The target is ubiquinone biosynthesis O-methyltransferase from Pseudomonadota.

Target sequence: MPRNPAGLNVDPATAAYYAAHAPELAARYEQVASPLASHFAAAFAAGGRVLDVGCGSGRDLTALRAAGFDAFGVEPVDALRAQALRLHPELDGRIATGALPALGEPFGGHFDGVLCSAVLMHLPQAELLDAARALSALLRPHGRLLVSVPLSRGEPLQHDRDADGRLFTPLVPEALQLLFERIGLQPIGRWDADDALQRTGTRWSTLLFERRAADPV

Starting minibinder sequence: GREERIRRYERERREILAEARRLKRETKSPDGKRLYAILEEMMENAQAPKAVKQRLWNKLFRHLRQSPPELVGEFLALISQTMSIFSKLPSADW

All structures and binding effects described here are computed predictions, not laboratory measurements.

## Candidate 1: R65D

Binder R65 lies against target L178, forms a salt bridge with E181 and has a backbone hydrogen bond to R182. What does R65D do?

Predicted affinity is lower, so the starting design remains the current lead. D65 keeps only the backbone bond, and its negative charge probably repels target E181.

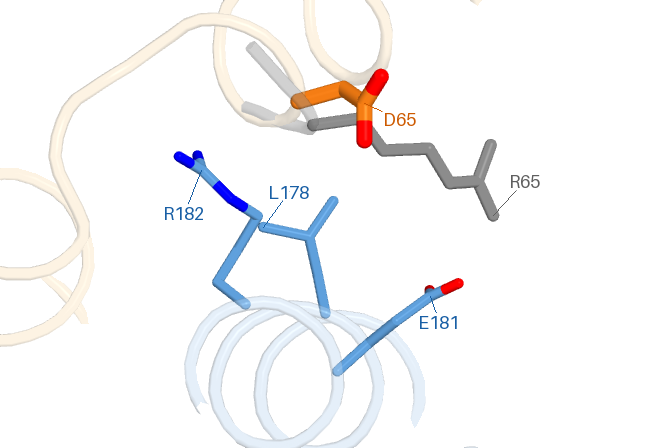
R65D near target L178, E181 and R182, with the old side chain gray, the new one orange and target residues blue. Only one of the repeated predictions is pictured each time, with dashes for its possible hydrogen bonds; a bond that most other predictions lack is treated as absent in the text.

## Candidate 2: E70K, S80K, Q81M

Binder E70 touches target L129 and pairs with R133. Binder S80 rests on target P170, L171 and V172, hydrogen-bonding to V172's backbone, while binder Q81 meets P170. How do E70K, S80K and Q81M fare together?

They are predicted to weaken binding greatly. The salt bridge and serine's hydrogen bond vanish, K80 retains only P170, and M81 has no lasting contact. Charge reversal and crowding may both contribute.

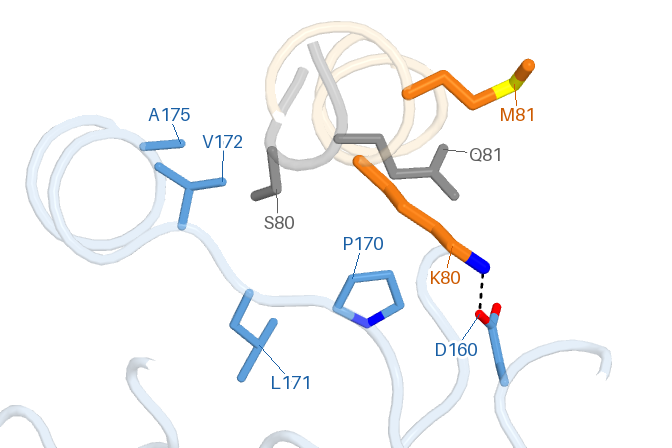
S80K and Q81M beside target P170, L171 and V172.

## Candidate 3: P69W, E74L, S80M

Binder P69 contacts target R182 and I183, binder E74 has a backbone hydrogen bond to target Q125, and S80 sits on the target's P170–V172 loop. What follows from P69W, E74L and S80M?

The calculation strongly disfavors them. W69 adds target L129 and M80 reaches A175 and L176, but the hydrogen bonds at 74 and 80 disappear, as does binder E70's salt bridge. Extra hydrophobic contact apparently cannot compensate.

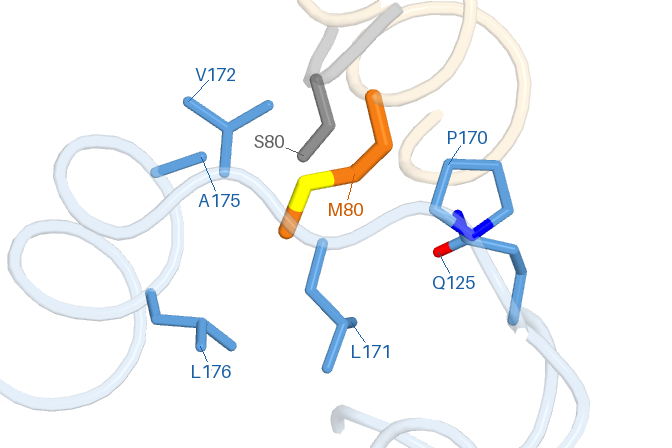
S80M among target L171, V172, A175 and L176.

## Candidate 4: A77H

Binder A77 touches target Q125 and P170, with a backbone hydrogen bond to Q125. How does A77H compare?

It is predicted to destabilize the complex. H77 gains a hydrogen bond to target D160, but binder residues 76–78 lose their backbone bonds to Q125. The ring may nudge this helical turn out of position.

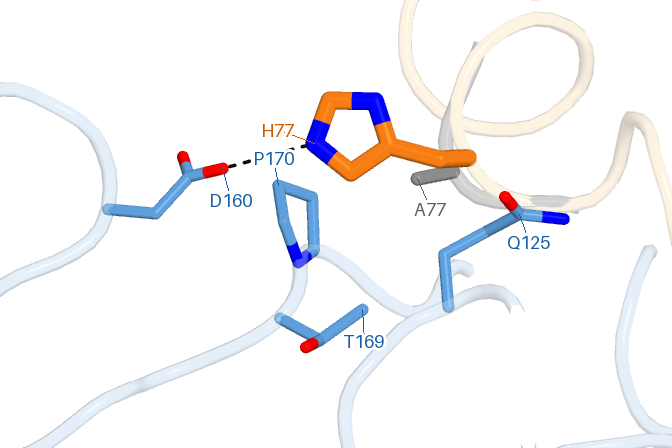
A77H with target Q125, D160 and P170.

## Candidate 5: F75I

Binder F75 only grazes target Q125. Does F75I matter?

The swap is predicted to diminish binding. I75 remains peripheral, while binder L78 loses its backbone hydrogen bond to Q125. These small changes offer no clear explanation.

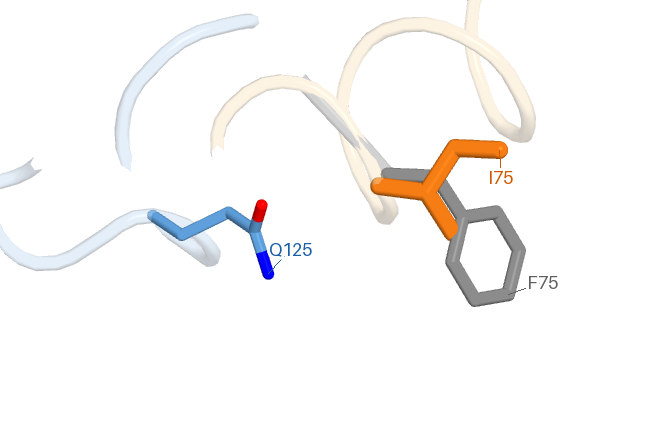
F75I near target Q125.

## Candidate 6: L64V

Binder L64, in helix 3, leans on L178 in a target helix. What happens with L64V?

Predicted affinity is higher, and this becomes the current lead. V64 still meets L178, although binder L78 loses its bond to target Q125 and binder S80 leaves target P170. A shorter side chain may fit more comfortably, but the contacts do not establish why.

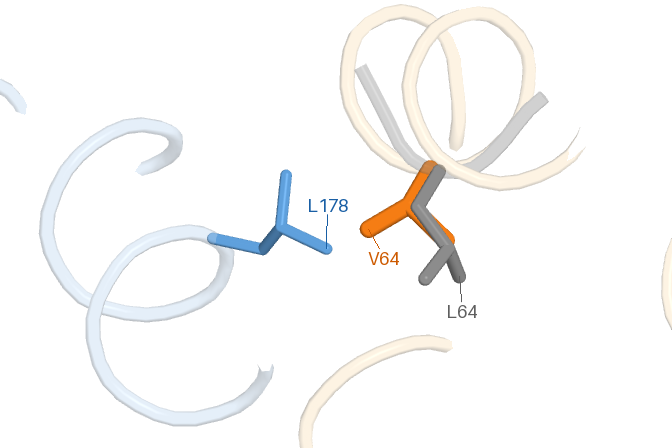
L64V beside target L178.

## Candidate 7: V64Q, E74Y, S80Y

Binder V64 touches target L178, E74 bonds through the backbone to target Q125, and S80 nestles against target L171 and V172. What comes of V64Q, E74Y and S80Y?

Predicted affinity is far lower than the current lead's, and no reliable binding arrangement emerges. Tyrosine may be too bulky for serine's place, though the three effects cannot be separated.

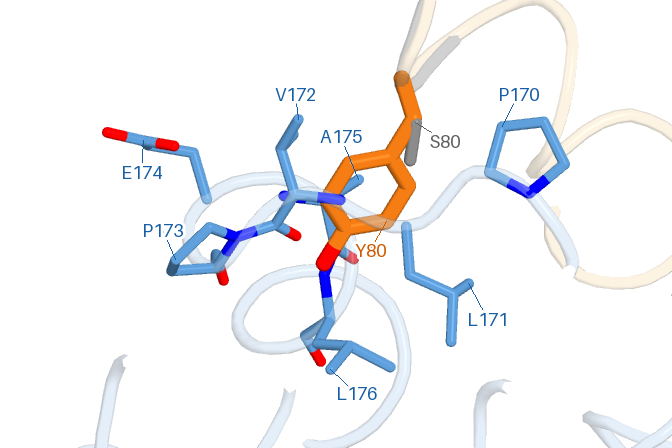
S80Y superimposed on the earlier design's pose, near target L171, V172 and A175.

## Candidate 8: P68Y

Binder P68, in the loop between helices 3 and 4, just brushes target R182. What is the effect of P68Y?

It is predicted to destabilize the complex severely, leaving the binder's placement uncertain. Proline's rigidity may hold the turn that aligns both helices with the target.

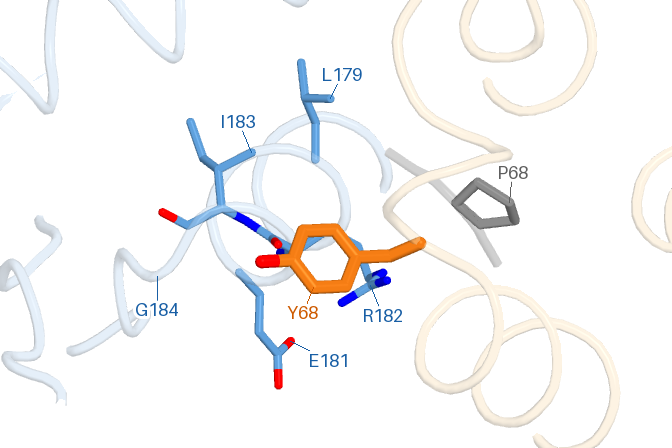
P68Y overlaid on the earlier design's pose, near target E181, R182 and I183.

## Candidate 9: V64W, G73T, S84L

Binder V64 contacts target L178, G73 skims target Q125, L129 and L179, and S84 hardly reaches target V172. Where do V64W, G73T and S84L leave the design?

They are predicted to diminish binding sharply. W64 adds target R182, T73 makes a backbone bond to Q125, and L84 stays marginal. However, binder V72 loses L179 and binder A77 its bond to Q125. Added bulk plausibly wedges the surfaces apart.

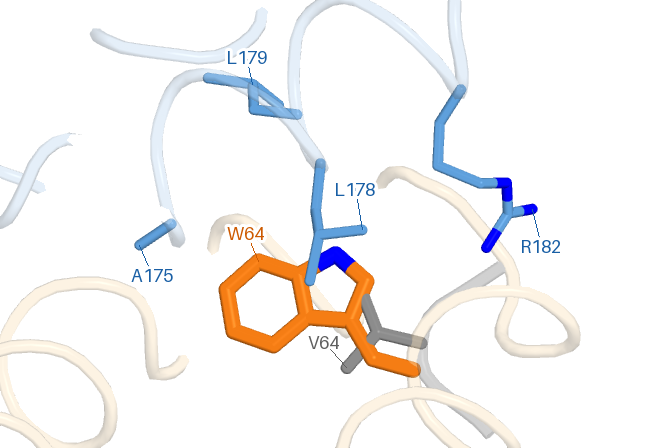
V64W with target L178, L179 and R182.

## Candidate 10: V72P

Binder V72, in helix 4, sits against target L179. How does V72P fare?

It is heavily disfavored by the calculation. P72 makes no persistent contact, and binder P69 and E70 slip off target R182 and L129, respectively. Proline lacks a backbone amide hydrogen and probably distorts the helix.

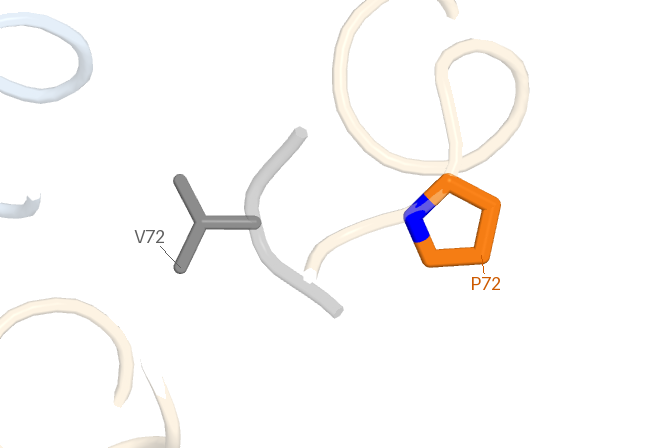
V72P with the old binder laid onto the new pose and no target residue close enough to draw.

## Candidate 11: S80K

Binder S80 touches target L171 and V172 and hydrogen-bonds to V172's backbone. What does S80K do alone?

Predicted affinity is much lower. K80 hydrogen-bonds to target Q125 and P170's backbone and touches V172 and A175, but serine's bond is gone. Binder E70, E74 and L76 also lose contacts, suggesting that a long, charged side chain unseats helix 4.

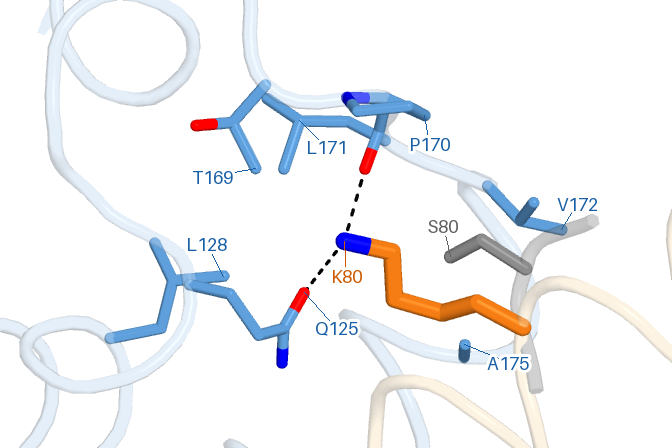
S80K among target Q125, P170, V172 and A175.

## Candidate 12: R65K, A77L, L78K

Binder R65 engages target L178, E181 and R182. Binder A77 touches and bonds to target Q125, which binder L78 only grazes. What results from R65K, A77L and L78K?

Predicted affinity is about the same, so the current lead stays. K65 keeps only the E181 salt bridge, L77 adds target T169 and P170, and K78 remains peripheral. Gains and losses here and elsewhere may cancel.

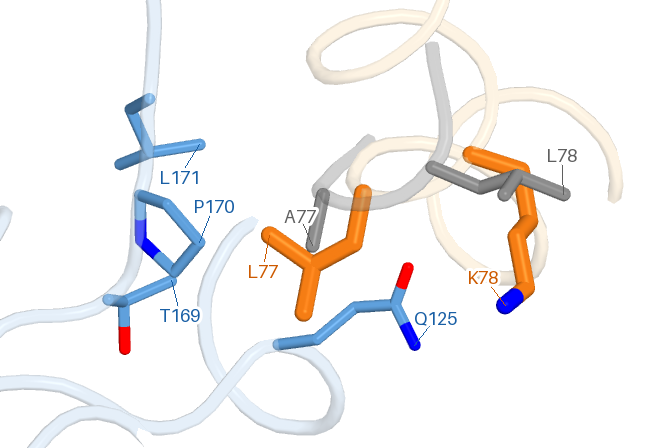
A77L and L78K near target Q125, T169 and P170.

## Candidate 13: V64R

Binder V64 rests on target L178. What changes with V64R?

The swap is predicted to weaken binding substantially. R64 keeps L178 and hydrogen-bonds to the backbone of target E174, while binder F61 loses E174. A long, charged residue seems poorly suited to this hydrophobic spot.

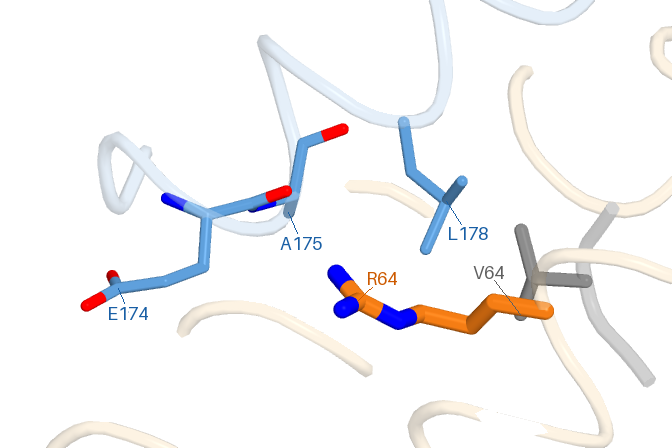
R64 from the V64R swap beside target E174, A175 and L178.

## Candidate 14: F61V

Binder F61, in helix 3, spans target E174 and L178. How does F61V compare?

It is predicted to strengthen binding and joins L64V in the current lead. V61 touches only L178. Valine may preserve the useful hydrophobic contact without pressing a ring against charged E174.

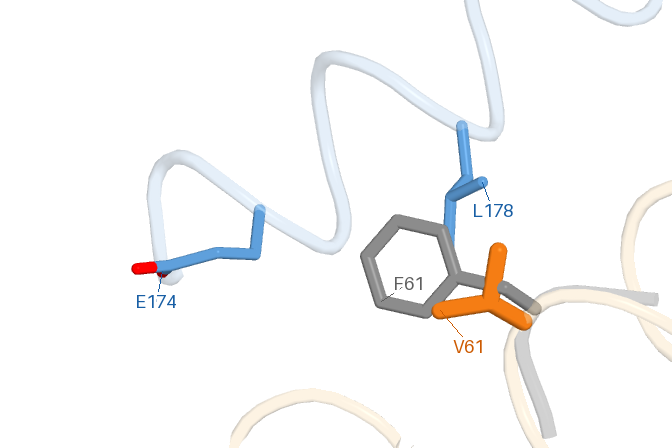
F61V with target E174 and L178.

## Candidate 15: Q81L

Binder Q81, in helix 4, lies against target P170. Does Q81L make a difference?

Predicted binding is essentially unchanged, and the swap is not kept. L81 also touches P170, suggesting that this contact does not need glutamine's amide.

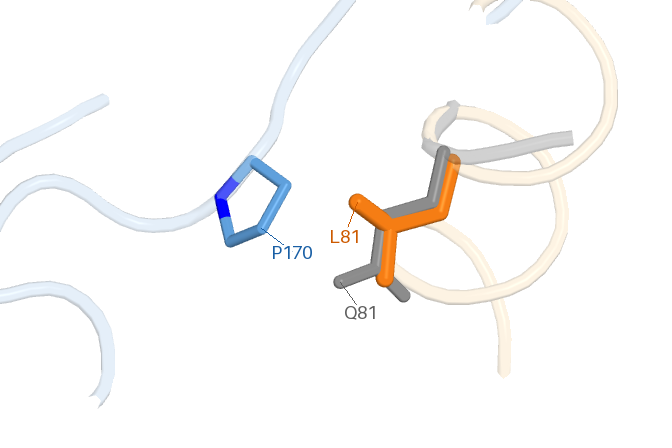
Q81L beside target P170.

## Candidate 16: F75N, A77V, W94D

Binder F75 brushes target Q125, A77 contacts target Q125 and P170, and the binder's terminal W94 has no stable target partner. What do F75N, A77V and W94D bring?

Together they are predicted to stabilize the complex, and all enter the current lead. Their own contacts are unchanged, but binder L76 gains a backbone bond to Q125 and binder Q81 leaves P170. Valine may fit more snugly, or replacing peripheral aromatics with polar residues may help; no single swap can be credited.

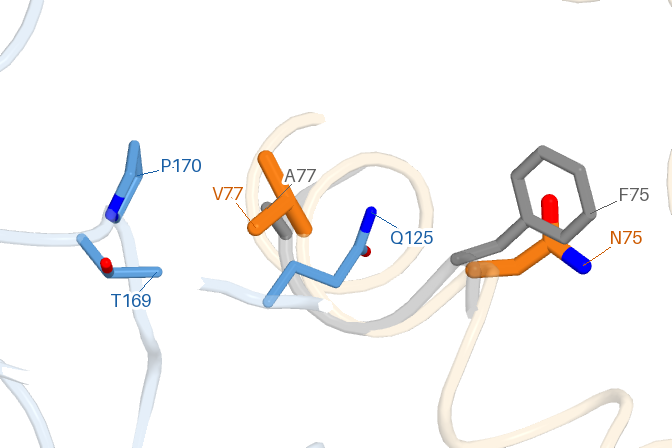
A77V and F75N near target Q125, T169 and P170.

## Candidate 17: M83F

Binder M83, in helix 4, covers target V172, E174 and A175. What happens with M83F?

Predicted affinity holds about level, so methionine stays. F83 keeps those contacts and adds target L178, suggesting that either hydrophobic side chain serves.

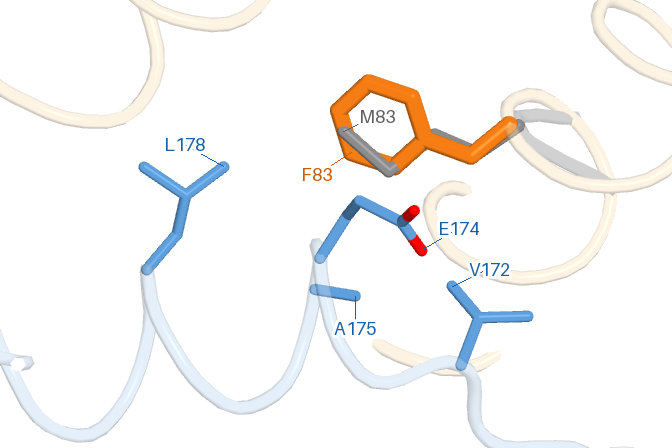
M83F among target V172, E174, A175 and L178.

## What this target wants

The best design is candidate 16, carrying F61V, L64V, F75N, A77V and W94D. Its predicted affinity is far higher than the starting design's, and its interface is modelled with confidence.

Final sequence: GREERIRRYERERREILAEARRLKRETKSPDGKRLYAILEEMMENAQAPKAVKQRLWNKLVRHVRQSPPELVGENLVLISQTMSIFSKLPSADD

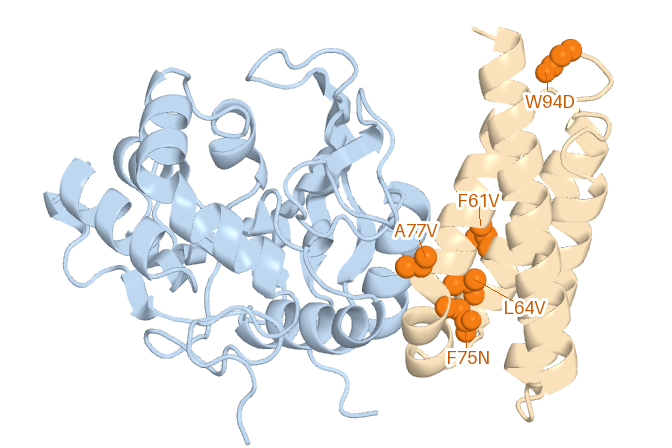
The final complex, with the target pale blue, the binder pale orange and side chains that differ from the start as orange spheres.

The predictions favor compact hydrophobic residues at binder positions 61 and 64, against target L178, and a positive charge at 65, facing target E181. They also favor proline in the turn at 68, valine at 72 against target L179, and a small hydrogen-bonding serine at 80 beside target V172.

The favored design pairs binder E70 with target R133, seats hydrophobic L76, V77 and M83 against the target, and holds target Q125 through backbone hydrogen bonds from helix 4. Binder positions 81 and 83 tolerate the hydrophobic replacements tried.

The calculations argue against arginine at 64, aspartate at 65, tyrosine at 68, proline at 72, isoleucine at 75, histidine at 77 and large residues at 80. They often disfavor new contacts that come at the expense of existing ones.